Mutating a nanobody against a Prunus phloem protein

The target was Protein PHLOEM PROTEIN 2-LIKE A1-like from Prunus, or possibly one domain of it: MTDSAKGEFQEFKKVKVWVEKKSRCMTLYARWLDVTWGFPPYWVWNCYKEMSEDNVEVVKLMSVCWVNVRGQFKMSELSAGVVYEIAYKVKLTNGAFGWELPVTVKIRFPDGREQKRQYSLFQKPRGEWIELSGGSFEVKGEENGEVWFDLCQHGGHWKKGLIIQGIIIKPAEKID

The starting binder was this nanobody, numbered straight along the chain: EVQLVESGGGLVQAGGSLRLSCVASGITVRTALLAWYRQPPGNERDWVATIIDEDTAYADSVKGRFTVSRDNAKNTLYLQMNSLEPEDTATYYCWDPRREIWGQGTLVTVSS

Predicted starting complex, target first:
């Protein structure tokens, strides 16, 4: 019963777990994302030990060179007049390596504008969830089309030990 | 040239244990991304387990029963299979996904 408020979508486990809207936030969990080479042995789906609930999967990078992850959602799913912050929620394993070059997170808006940031994962703590912010954006209303939010490192060297929970989209505090 | 050679397959009773070996040459097992696959009779190859450095992952059907490990001095990858079931009957393969090199396979038959 008590899981019913959050579990209002639990009876549709695979679909409901992939996208969650809660407290004006939207979470695109790992199964919603387009993960290049997103299958064993390159990436493995280890959904339950990294999360407190059986119906939420995370994806773990065992090893690839070309890291490319894309989340997409419709701008109309967000509230007009609100400024949002968007971030990848990730964790580095203790054995993570290959992250000396920066990763890029990039927002592509329906009108073709791009907003990107770079992060050095080499310096980030291991063993805890961190957020890689793509920055903020305002939803102007009437906007149609899809937003892409990518996480990538396309260098030819091997990388491993990145765990992705998903994309978190939440209102930023803004006073009009 | 890279070569992977599996051994240790055989006939075993349900509930039993078996350890498979994959001896590598031309690559260093310590740093390789390596995987075990299995092909049940008349079926496609299915992923079983993966290892790189200290990180391991397992298919749900074998979690808790199978353990992948290696001996760096012998340049050998192992698959320890416990609590074997007839459904584990398959040819088991060692695979290097980075180089796309398969071993020849070793047959495991689990009888009731």
């Amino acid at each position: 019963m008590t899981d019913s408020a959050k579990g209002e979508f639990q009876e549709f486990k695979k679909v409901k777990v992939w996208v969650e809207k809660k407290s004006r936030c939207m979470t695109l969990y790992a199964r919603w994302l387009d993960v290049t080479w997103g299958f064993p042995p390159y990436w493995v789906w280890n959904c339950y030990k990294e999360m407190s609930e059986d119906n939420v999967e995370v994806v773990k990078l065992m090893s690839v060179c070309w890291v490319n992850v894309r989340g997409q959602f419709k701008m109309s799913e967000l509230s007009a007049g609100v400024v949002y912050e968007i971030a990848y929620k990730v964790k580095l394993t203790n054995g993570a390596f290959g992250w000396e070059l920066p990763v890029t997170v990039k927002i592509r808006f329906p009108d073709g504008r791009e907003q990107k940031r770079q992060y050095s994962l080499f310096q980030k703590p291991r063993g805890e969830w961190i957020e890689l912010s793509g920055g903020s954006f305002e939803v102007k209303g009437e906007e149609n089309g899809e937003v892409w939010f990518d996480l990538c490192q396309h260098g030819g060297h091997w990388k491993k030990g990145l765990i992705i929970q998903g994309i978190i989209i939440k209102p930023a505090e803004k006073i009009d | 040239e890279v070569q992977l050679v599996e051994s240790g397959g055989g006939l075993v009773q349900a509930g039993g244990s078996l350890r498979l070996s994959c001896v590598a040459s031309g690559i260093t097992v310590r740093t390789a991304l390596l995987a075990w696959y299995r092909q049940p009779p008349g079926n496609e190859r299915d992923w079983v387990a993966t290892i790189i450095d200290e990180d391991t992952a397992y298919a749900d059907s074998v979690k808790g029963r199978f353990t992948v490990s290696r001996d760096n001095a012998k340049n050998t990858l192992y698959l320890q299979m416990n609590s074997l079931e007839p459904e584990d009957t398959a040819t088991y393969y060692c695979w290097d996904p980075r180089r796309e090199i398969w071993g020849q396979g070793t047959l495991v038959t689990v009888s009731s």

Every structure here was computed, and every verdict on binding is a prediction drawn from those structures, not a measurement.

The first round tried L33I in the binder's CDR1, where leucine rested against the target's S63. The mutation left the predicted hold on the target far looser than the starting design's, and the variant could not be placed with confidence. Isoleucine has the same atoms as leucine but branches closer to the backbone, so this spot may care about shape and reach as well as greasiness. The starting design remained the parent, the best design so far and the base for the next mutation.

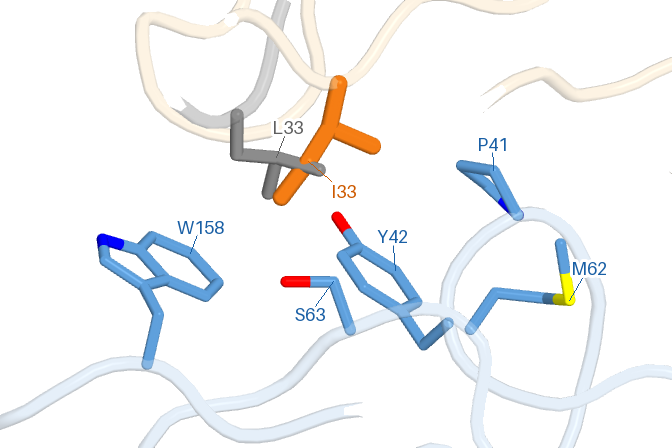
L33I near the target's P41, Y42, M62, S63 and W158, with the old side chain in gray, the new one in orange and target residues in blue. Each close-up shows one of several predicted models, with close polar atoms joined by dashes; the text follows the consensus of the predictions, so the two can differ.

Next came R98E in CDR3. The binder's arginine made a hydrogen bond to the target's S63 and lay against its W158. Reversing the charge made little difference to predicted binding, and the parent stayed. The glutamate gave up S63 but kept touching W158 and formed a hydrogen bond to it. One polar contact had apparently stood in for another, which suggests that the positive charge was not essential.

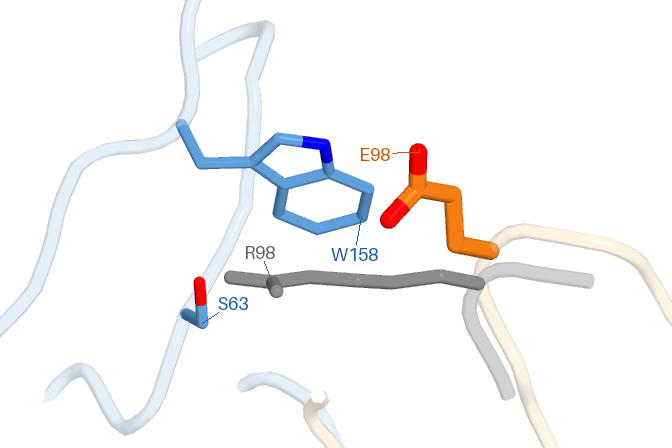
R98E with the target's S63 and W158.

Round three made D55Y in CDR2, replacing an aspartate that sat against the target's K60 and formed salt bridges with both K60 and K160. The complex was predicted to bind much less tightly than the parent's, and no reliable arrangement emerged. A small, negative side chain suits a place between lysines. Tyrosine probably cost the charge pairing while adding a ring that was hard to accommodate.

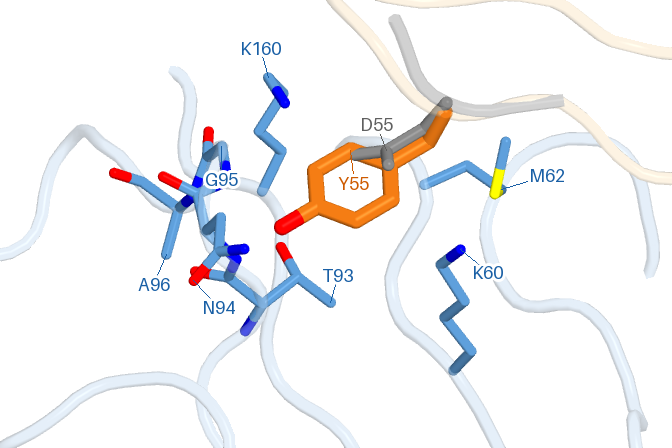
D55Y laid onto the parent's pose, with the target's K60, M62, T93, N94, G95, A96 and K160.

With L33G, round four returned to the binder leucine beside the target's S63. The modelled grip became far weaker, and the binder's position was uncertain. Glycine removes the side chain altogether and lets the backbone move more freely, so it may have left both a gap at the interface and a floppier CDR1.

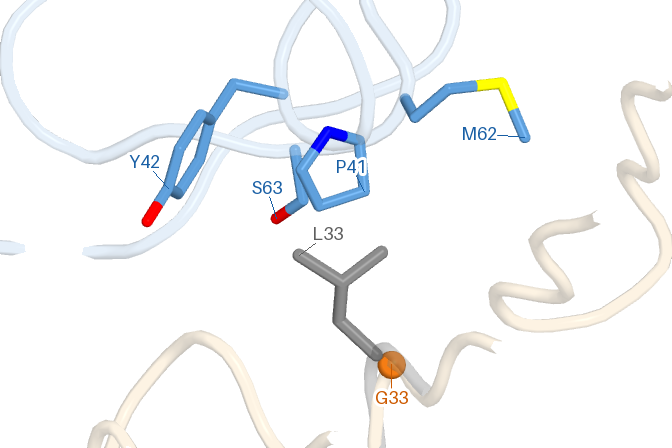
L33G laid onto the parent's pose, with the target's P41, Y42, M62 and S63.

Round five tried D53N in CDR2, where the binder's aspartate touched the target's K160 and made a salt bridge with it. This hurt predicted binding, and the variant had no dependable pose. Asparagine is about the size of aspartate and still polar, but it is neutral. It likely surrendered the attraction to the lysine without offering anything in exchange.

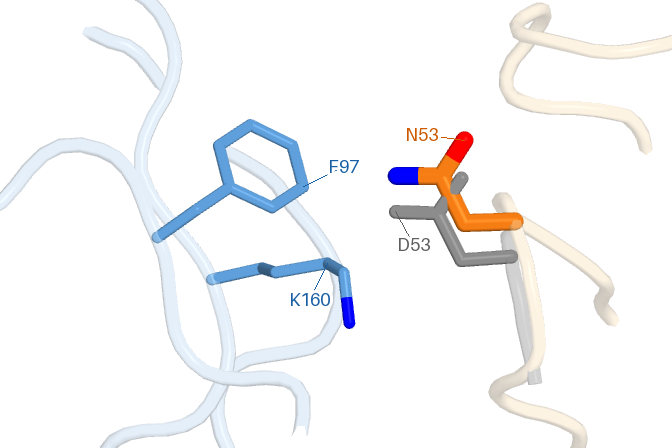
D53N with the target's F97 and K160.

In round six, P97M replaced the CDR3 proline that nestled against P41 and Y42 in a target loop. The computed complex was much weaker than the parent's, with no convincing placement of the binder. Proline restrains the backbone and presents a compact ring that fits well against other rings. A long, flexible methionine does neither, which may explain the loss.

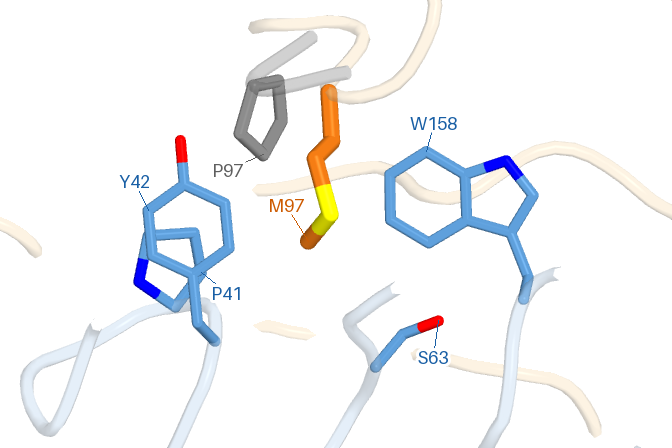
P97M with the target's P41, Y42, S63 and W158.

Round seven made I52Y in CDR2. The binder's isoleucine lay against the target's M62 and K160, a sensible setting for a hydrocarbon side chain, since methionine and the stem of lysine are both nonpolar. The mutation loosened the predicted hold. The variant's contacts could not be trusted, but a longer, rigid tyrosine may have been an awkward fit in that space.

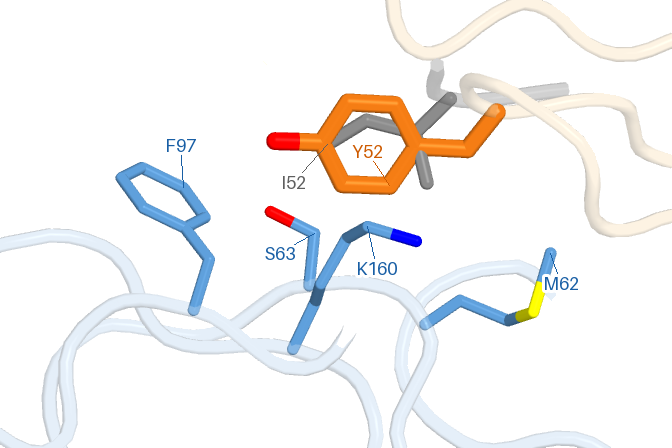
I52Y with the target's M62, S63, F97 and K160.

R98W followed, again replacing the binder arginine that hydrogen bonded to the target's S63 and touched W158. It reduced predicted binding and left the pose in doubt. Setting one tryptophan beside another can look attractive, but stacking needs room and the proper angle. Since arginine and glutamate had fared about equally, the position seemed to suit a flexible polar side chain better than a broad, stiff ring.

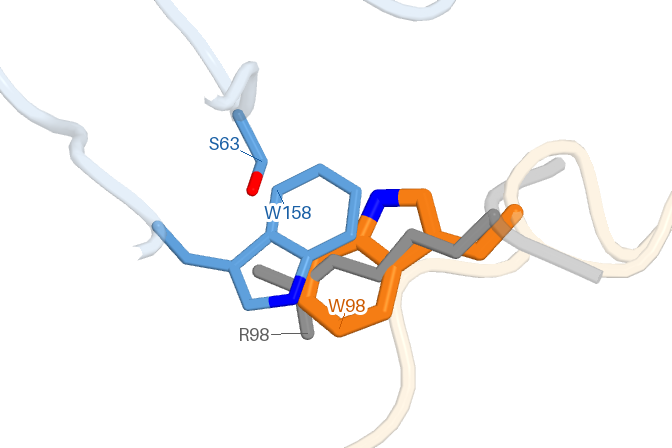
R98W with the target's S63 and W158.

Round nine tried D53L, changing the CDR2 aspartate that was paired with the target's K160. This complex was predicted to bind more tightly than the parent's. The leucine lost the salt bridge but stayed against K160 and also reached the target's F97, while the binder's D55 came into closer contact with K160. Unlike asparagine, leucine seems to have repaid the lost charge with nonpolar contact against an aromatic ring and the lysine's stem. The D53L design became the parent.

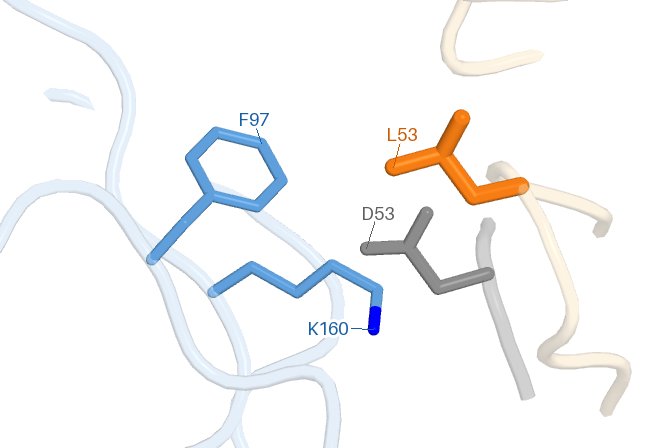
D53L with the target's F97 and K160.

Round ten added E54Y to that parent, in which the CDR2 glutamate formed a salt bridge with the target's K160. The predicted hold slackened, and the mutation was dropped. The tyrosine found no consistent contact with the target, so the likely story is a salt bridge traded for nothing. Removing an acid had paid off one position earlier, but there the replacement had a surface to lean on.

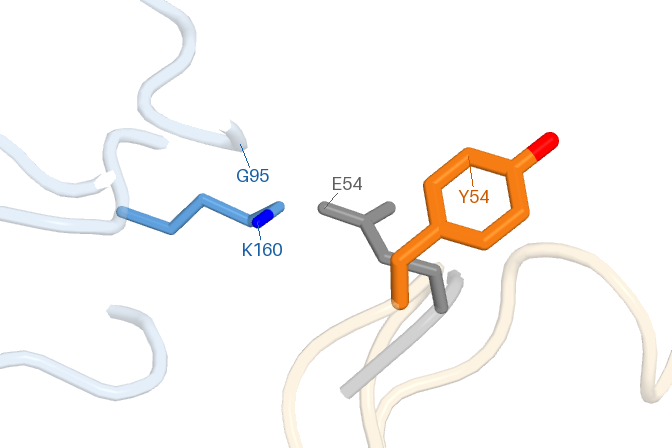
E54Y with the target's G95 and K160.

Round eleven made L33V, another substitution for the CDR1 leucine touching the target's S63. It did heavy damage to predicted binding, and where the binder sat was unclear. Valine is shorter than leucine and, like isoleucine, branches right next to the backbone. Together with the glycine result, this suggested that the position needed bulk farther out, toward the target.

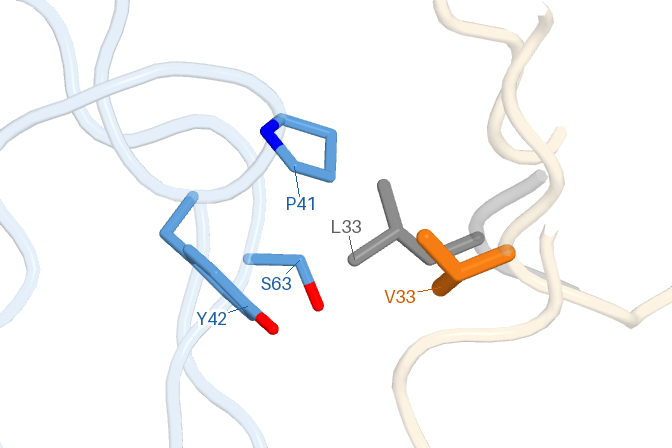
L33V with the target's P41, Y42 and S63.

Round twelve brought P97I, at the CDR3 proline that met the target's P41 and Y42. The variant was expected to bind far less tightly than the parent and did not settle into a credible pose. Isoleucine is nonpolar and less flexible than methionine, but it cannot tie the backbone into a ring. Hydrophobic character alone did not appear to replace proline's geometry.

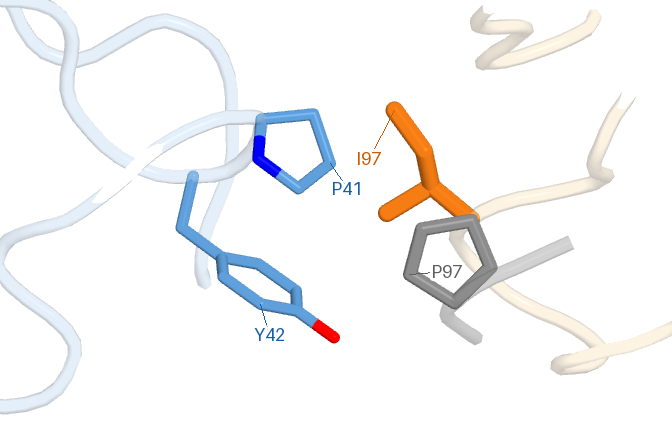
P97I with the target's P41 and Y42.

In round thirteen, A35G removed the methyl group with which the binder's alanine, at the end of CDR1, touched the target's P41. The modelled hold was far looser, and the binder's placement was unreliable. That is a large effect for so small a change. The methyl may have filled a snug space against the proline, or glycine may have unsettled the binder's backbone, and the result could not separate the two.

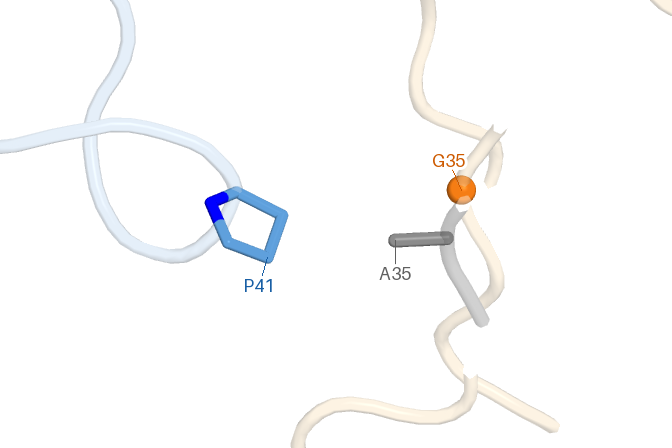
A35G with the target's P41.

Round fourteen tested D55Y on the parent carrying D53L, where the binder's D55 lay against the target's K160 and formed a salt bridge with it. Predicted binding suffered badly, and once more there was no trustworthy pose. Getting the same answer in both backgrounds supported the idea that this position needs its charge, its small size or both.

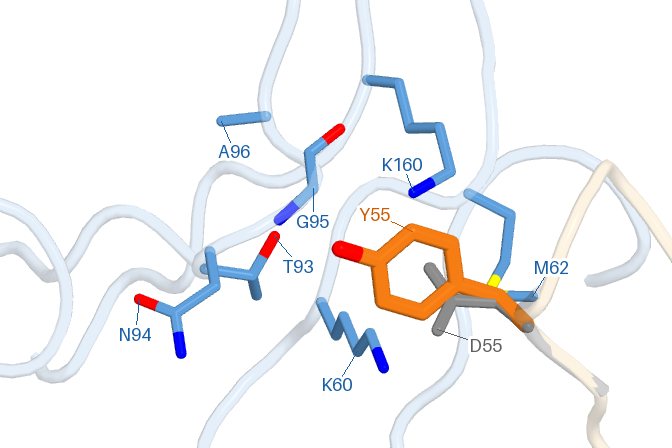
D55Y laid onto the parent's pose, with the target's K60, M62, T93, N94, G95, A96 and K160.

Round fifteen made P97Y, putting an aromatic side chain where the binder's proline touched the target's P41 and Y42. The predicted complex was much weaker than the parent's, and its geometry was uncertain. Tyrosine often pairs well with prolines and other tyrosines, but here it may have been too large, and it also gave up the backbone restraint.

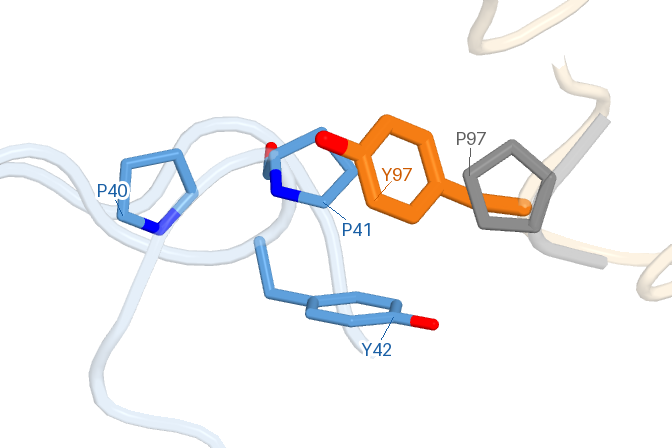
P97Y laid onto the parent's pose, with the target's P40, P41 and Y42.

Round sixteen tried P97H, offering the target's P41 and Y42 a smaller, more polar ring than tyrosine in place of the same binder proline. It left the computed grip far weaker, again without a well-defined pose. Flexible, branched and aromatic replacements had now all cost a great deal. The simplest reading was that proline's own shape, or the bend it gives CDR3, was what mattered.

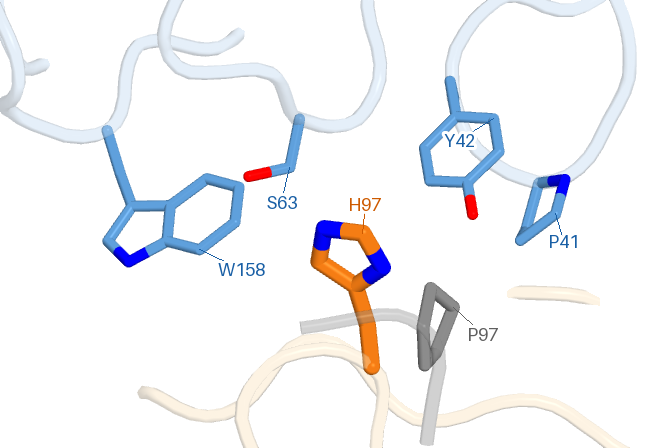
P97H with the target's P41, Y42, S63 and W158.

Round seventeen made L33F at the CDR1 leucine, whose contact was with the target's S63. The mutation helped predicted binding. The phenylalanine kept S63 and extended to the target's P41, Y42 and W158, and the binder's I52 gained a contact with the target's F97. The ring probably filled a space lined with proline and aromatic side chains that leucine had only partly occupied. That would fit the losses with isoleucine, valine and glycine, all of which put less bulk at that distance. L33F was kept.

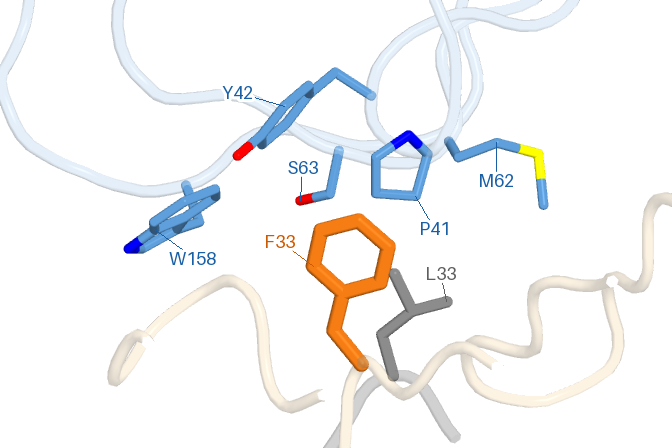
L33F with the target's P41, Y42, M62, S63 and W158.

The best design was therefore D53L/L33F. It was predicted to bind far better than the starting nanobody, although confidence in its modelled interface was only moderate.

Its sequence was: EVQLVESGGGLVQAGGSLRLSCVASGITVRTAFLAWYRQPPGNERDWVATIILEDTAYADSVKGRFTVSRDNAKNTLYLQMNSLEPEDTATYYCWDPRREIWGQGTLVTVSS

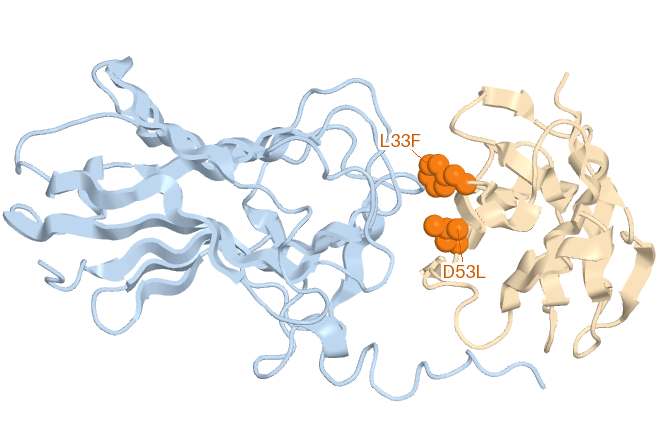
The whole final complex, with the target in pale blue, the binder in pale orange and the side chains that differ from the start as orange spheres.

So what does this target want from a binder? Around its P41, Y42, S63 and W158, the predictions favored close nonpolar contact with a particular shape. That meant phenylalanine at binder position 33, proline at 97, and alanine over glycine at 35, even though A35 no longer showed a contact in the final model. At binder position 98, beside the target's W158, arginine and glutamate did about equally well. The binder's W47, T50 and A57 covered the nearby stretch of target formed by P40, P41, V44 and M62, but they were never mutated, so their importance was untested.

Around the target's K160, the predictions favored a mix of grease and negative charge. The binder's I52 and L53 lay against that lysine and the target's F97, with I52 also touching M62. The binder's E54 and D55 supplied salt bridges to K160, and D55 also paired with the target's K60.

The predictions argued against replacing the binder's P97, against glycine or side chains that branch near the backbone at 33, and against giving up an acid without gaining a contact, as with D53N and E54Y. They also disfavored tyrosine at binder positions 52 and 55 and tryptophan at 98. Adding an aromatic ring improved predicted binding only at 33, where the target appeared to have room for it and rings of its own to meet it.